# Fitting a helical minibinder to a thioesterase superfamily protein

The site on this thioesterase superfamily protein posed a mixed chemical problem: a hydrophobic patch, spread over strands and a neighbouring helix, lay inside a charged and mostly basic rim. A binder had to cover the patch without stripping water from charges it could not pair.

Target sequence: MTEFDALIGLRHSEQLVVEHKDTAAVYGSGALEVFATPAMIALMEKTCLMGVCDKIGEGNTTVGIAVNIKHLKASPVGSTIRCEAELVEVDRRRLVFEVKCFEDTTLVGEGIHERFVVESEKFMSKFK

Starting binder, 63 residues: QEDPYDVFIDYYVEFQQLRARRRAGGSDDVSEERRLLEEALRYFRAHGADSLADLFLRIFESN

All structures and binding outcomes here were predicted, not measured.

In the starting model, binder helix 1 laid Y5, F8, I9, Y12 and V13 across the target patch of I65, F116, V118, F123 and F127. Binder D3, D6 and D10 paired with the basic rim, while helix 3 reached target I65, D91 and E114. Each round modified the reference, meaning the best design so far, initially the starting binder.

## Helix 1 and the basic rim

Round 1. D3->E + D10->Y on the binder: predicted binding far down against the reference. D3, in the opening loop, had formed a salt bridge with target R92, and D10 on helix 1 another with K126. The variant could not be placed reliably. Removing an acid that faced a lysine was a plausible cost, but the two changes were not separated.

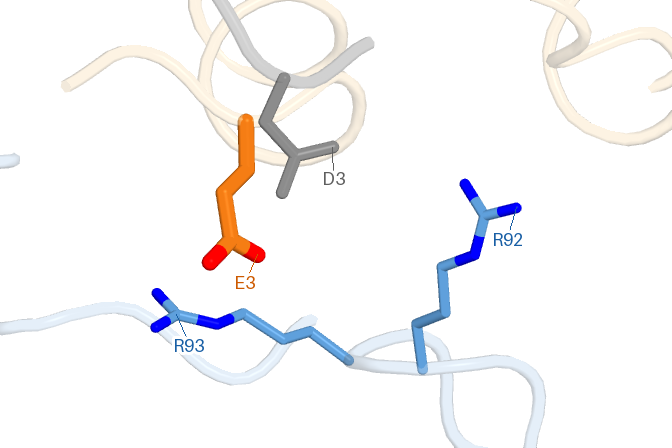
Binder D3->E near target R92 and R93, with the old side chain gray, the new one orange and target residues blue. In every panel, a dashed line is a polar contact in that particular model; only those that persist from model to model count as bonds in the text.

Round 2. Adding Y5->Q + Y12->L was expected to weaken binding. Binder Q5 still touched target R92 and F116, but traded the tyrosine's hydrogen bond and packing with D91 for a bond to its backbone. L12 kept target I65 without the hydrogen bond to G64's backbone, and binder F8 lost I65. The smaller side chains probably covered the patch less well.

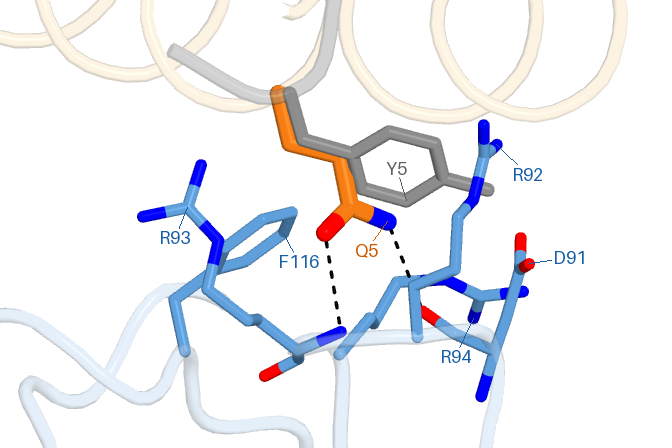
Binder Y5->Q among target D91, R92, R93, R94 and F116.

Round 3. With Y11->K + Y12->F, recognition of the target was predicted to improve, and both changes entered the reference. Binder position 11 made no lasting target contact before or after. F12 stayed against target I65 without the bond to G64, and binder L52 gained contact with target F116. The hydroxyl thus seemed dispensable, although neither change could be credited alone.

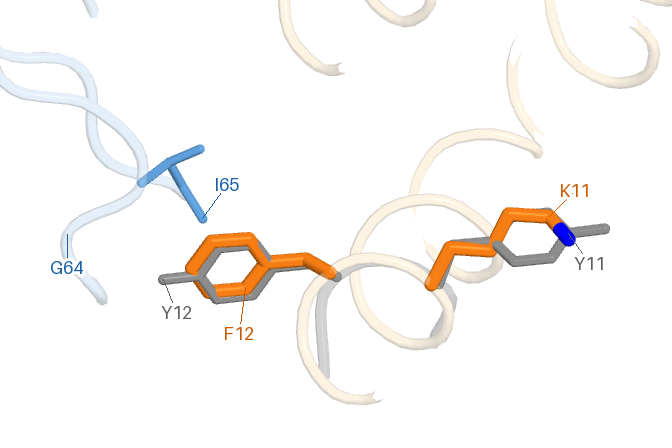
Binder Y11->K + Y12->F with target G64 and I65.

## Helix 3 against the strands

Round 4. According to the prediction, L55->A made the binder better at holding the target, and it was carried forward. The leucine on helix 3 had rested on target I65; alanine met R94 instead, and binder L52 left target F116. A smaller side chain may have let the helix settle more comfortably, but the contacts did not clearly explain the gain.

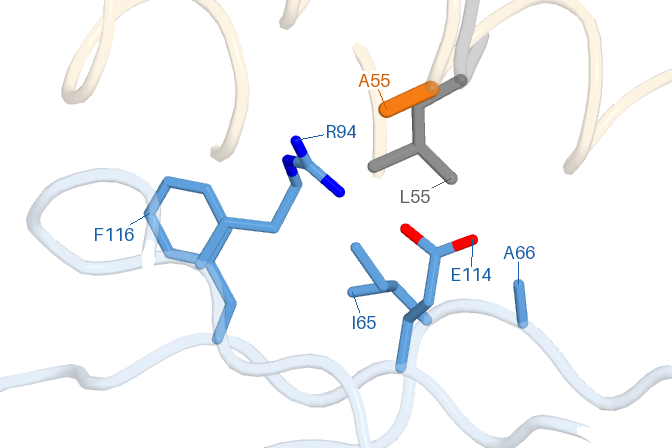
Binder L55->A beside target I65, A66, R94, E114 and F116.

## The hydrophobic patch and its border

Round 5. Y5->E + I9->M on the binder: computed binding down against the reference. E5 gained salt bridges with target R92 and R93 but lost its contacts with D91. M9 retained target F116, V118 and F123 while releasing K126. The new ion pairs apparently did not repay what replacing the ring and the branched side chain had cost.

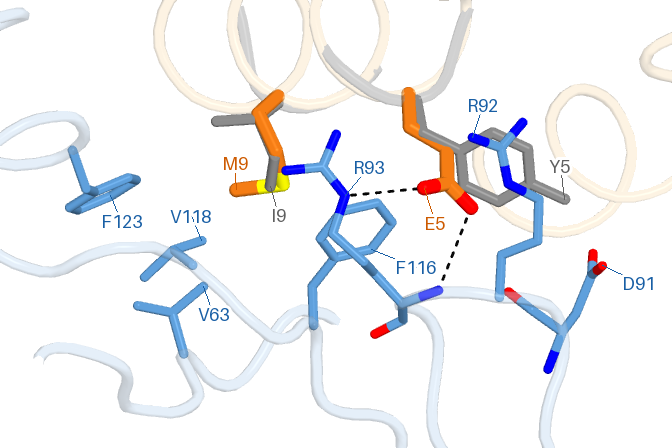
Binder Y5->E + I9->M with target D91, R92, R93, F116, V118 and F123.

Round 6. Introducing F8->R was expected to make binding much weaker. Binder F8 had spanned target I65 and F116, and no dependable complex emerged without it. The likely reason was the penalty for burying a charge against two nonpolar side chains.

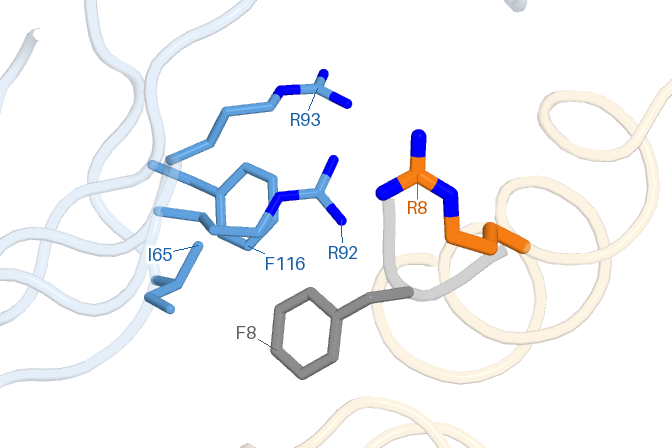
Binder F8->R, overlaid on the earlier design's pose, near target I65, R92, R93 and F116.

Round 7. With D6->S + I59->Q, recognition was predicted to deteriorate sharply. Binder D6 had paired with target R93 and K122, whereas serine only grazed R93. On helix 3, I59 had leaned on target I65, whereas glutamine merely brushed I65 and A66. Binder Y5 gained a backbone hydrogen bond with target R93, apparently too little to offset the ionic and hydrophobic losses.

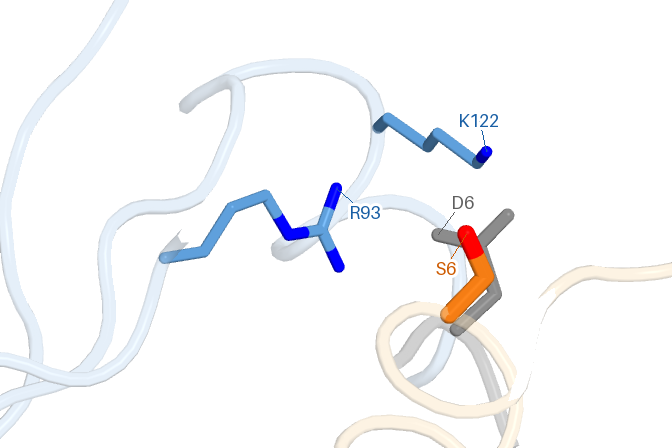
Binder D6->S facing target R93 and K122.

Round 8. According to the prediction, Y5->R + A55->W left the binder far worse at holding the target. Y5 had engaged target D91, R92 and F116, and A55 had touched R94; the variant's placement was uncertain. Arginine may have been repelled by the basic loop, or tryptophan may have crowded the strands.

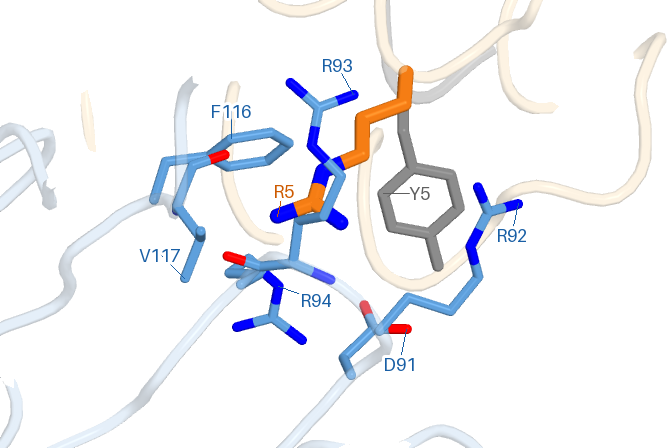
Binder Y5->R, overlaid on the earlier design's pose, among target D91, R92, R93, R94 and F116.

Round 9. I9->T + F12->M on the binder: modelled binding down against the reference. T9 kept target F116 but lost V118, F123 and K126. M12 held target I65 and added F123, and binder Y5 gained a backbone hydrogen bond with target R93. Small, polar threonine probably underfilled its place, though methionine could have contributed.

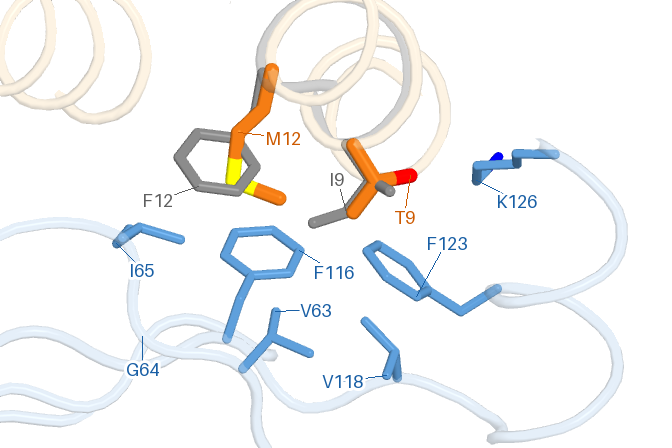
Binder I9->T + F12->M with target I65, F116, V118, F123 and K126.

Round 10. Adding Y5->R + V13->M was expected to weaken binding greatly. Binder V13 had sat against F123 and F127 on the target helix, and the variant found no convincing binding position. As in round 8, the tyrosine bonded to target D91 was gone, which cast suspicion on arginine without clearing methionine.

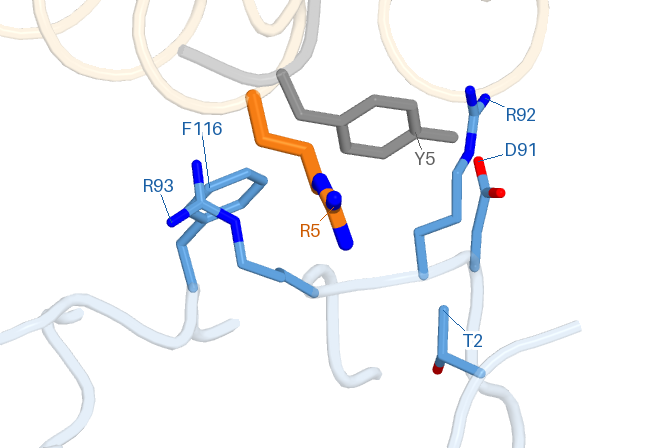
Binder Y5->R near target T2, D91, R92, R93 and F116.

Round 11. With D3->Y + R58->K, recognition was predicted to fall steeply. Binder D3 had paired with target R92, and binder R58 with target E114, despite lying near the like charge of R94. No trustworthy arrangement was obtained. Tyrosine removed a charge and lysine shortened the reach of another, so either salt bridge might have mattered.

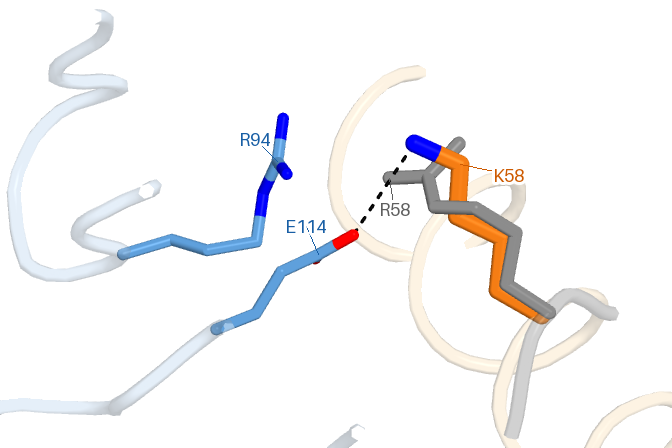
Binder R58->K beside target R94 and E114.

Round 12. According to the prediction, I9->D made the binder much worse at holding the target. Isoleucine had nestled among target F116, V118, F123 and K126, and the variant had no well-defined position. Even with a lysine nearby, this largely nonpolar hollow seemed unable to accommodate a carboxylate.

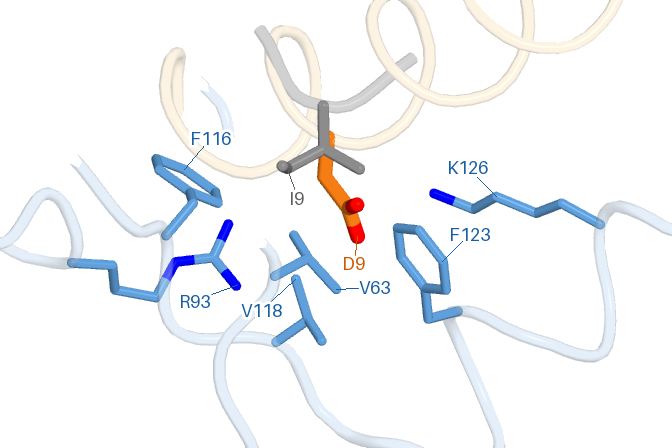
Binder I9->D among target V63, R93, F116, V118, F123 and K126.

Round 13. I9->W on the binder: predicted binding far down against the reference. Tryptophan kept target F116, V118 and F123 and exchanged K126 for V63, but binder V13 lost its contact with target F123. The large ring probably displaced its neighbour, suggesting that size mattered here alongside hydrophobicity.

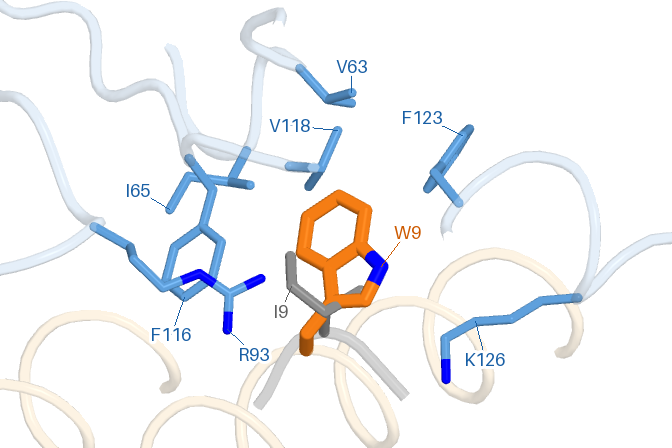
Binder I9->W among target V63, I65, F116, V118, F123 and K126.

Round 14. Adding Y5->R + F12->S was expected to make binding much weaker. The pair removed one ring from target D91, R92 and F116 and another from I65, and the new contacts could not be established. Every design with R5 had fared badly, though each carried a second change.

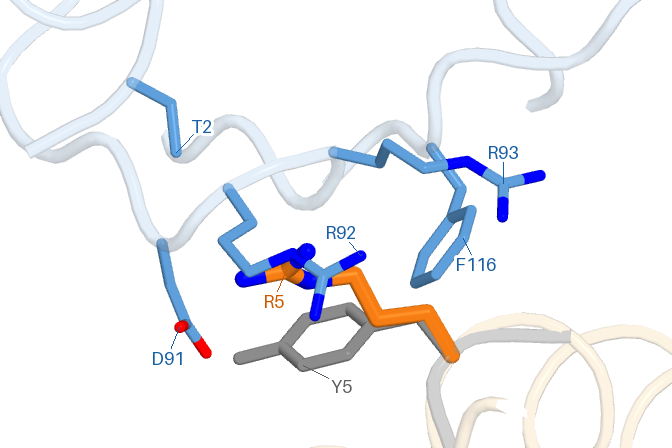
Binder Y5->R, overlaid on the earlier design's pose, near target T2, D91, R92, R93 and F116.

Round 15. With D3->W + Y5->V, recognition was predicted to deteriorate severely, and no reliable complex resulted. Tryptophan could not replace the salt bridge to target R92, nor valine the hydrogen bond to D91. Together they probably loosened the binder's grip on that edge.

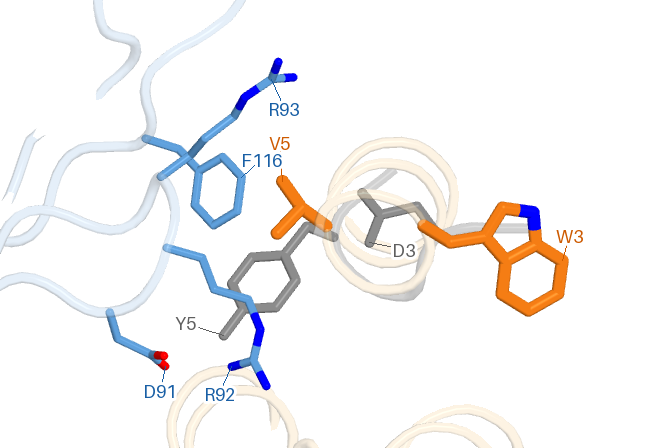
Binder D3->W + Y5->V with target D91, R92, R93 and F116.

Round 16. According to the prediction, V13->I left the binder about as good at holding the target, and the reference kept valine. Isoleucine preserved the contacts with target F123 and F127 and added K126. The extra carbon appeared tolerated but brought no clear benefit.

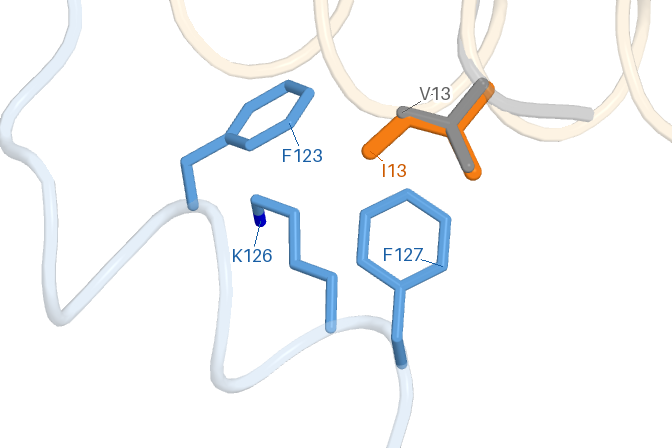
Binder V13->I against target F123, K126 and F127.

## The opening loop and helix 3

Round 17. E2->P + S51->N on the binder: predicted binding far up against the reference, and both changes were kept. Loop position 2 had no persistent target contact as either residue, and N51 hydrogen-bonded to target D91 as serine had. Elsewhere, binder R58 gained packing against target E114, E61 a backbone hydrogen bond with target N68, and S62 contact with target A66, while binder I9 lost target K126. Helix 3 may have seated better along the strands, but neither change was tested alone.

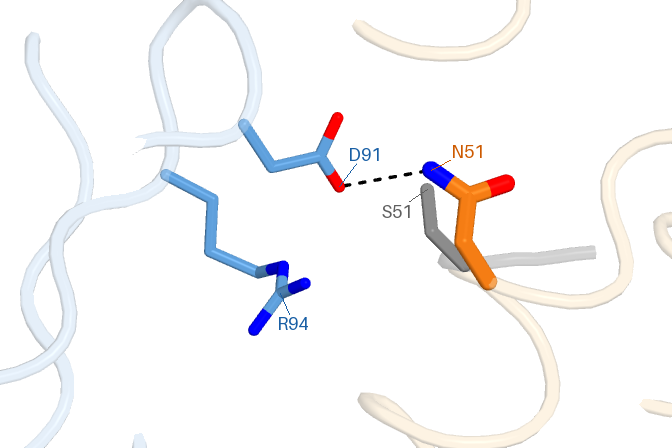
Binder S51->N beside target D91 and R94.

## The whole interface

The best design came from round 17 and carried E2->P + Y11->K + Y12->F + S51->N + L55->A. It was predicted to bind far better than the start, with a confidently modelled interface. At its tail, S62 and N63 hydrogen-bonded to the backbone of target V67, and N63 also to that of I69.

Final binder: QPDPYDVFIDKFVEFQQLRARRRAGGSDDVSEERRLLEEALRYFRAHGADNLADAFLRIFESN

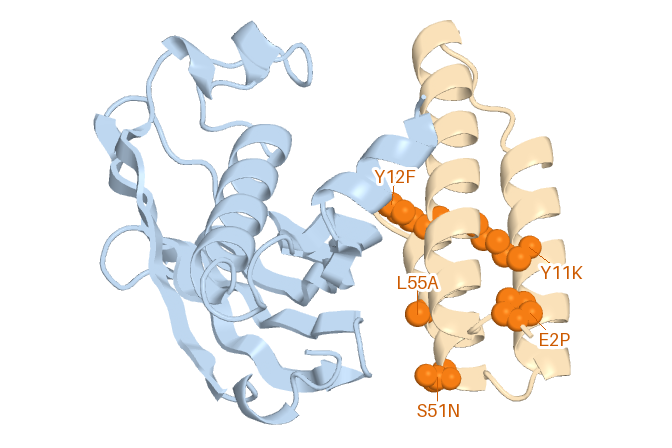
The final complex, with the target pale blue, the binder pale orange and side chains that differ from the start as orange spheres.

The predictions favored a closely fitted hydrophobic face on binder helix 1: tyrosine at 5 to pack and bond with target D91, phenylalanine at 8 and 12 over target I65, isoleucine at 9, and valine or isoleucine at 13. The best design kept acids at 3, 6 and 10 opposite the basic rim. On helix 3, it had a hydrogen-bonding residue at 51, a small one at 55, arginine at 58 and a hydrophobe at 59.

The clearest things to avoid, each tested alone, were arginine at 8 and aspartate or tryptophan at 9, all putting charge or excess bulk on the patch. Paired changes argued more tentatively against replacing binder Y5 or removing the acids that faced the rim.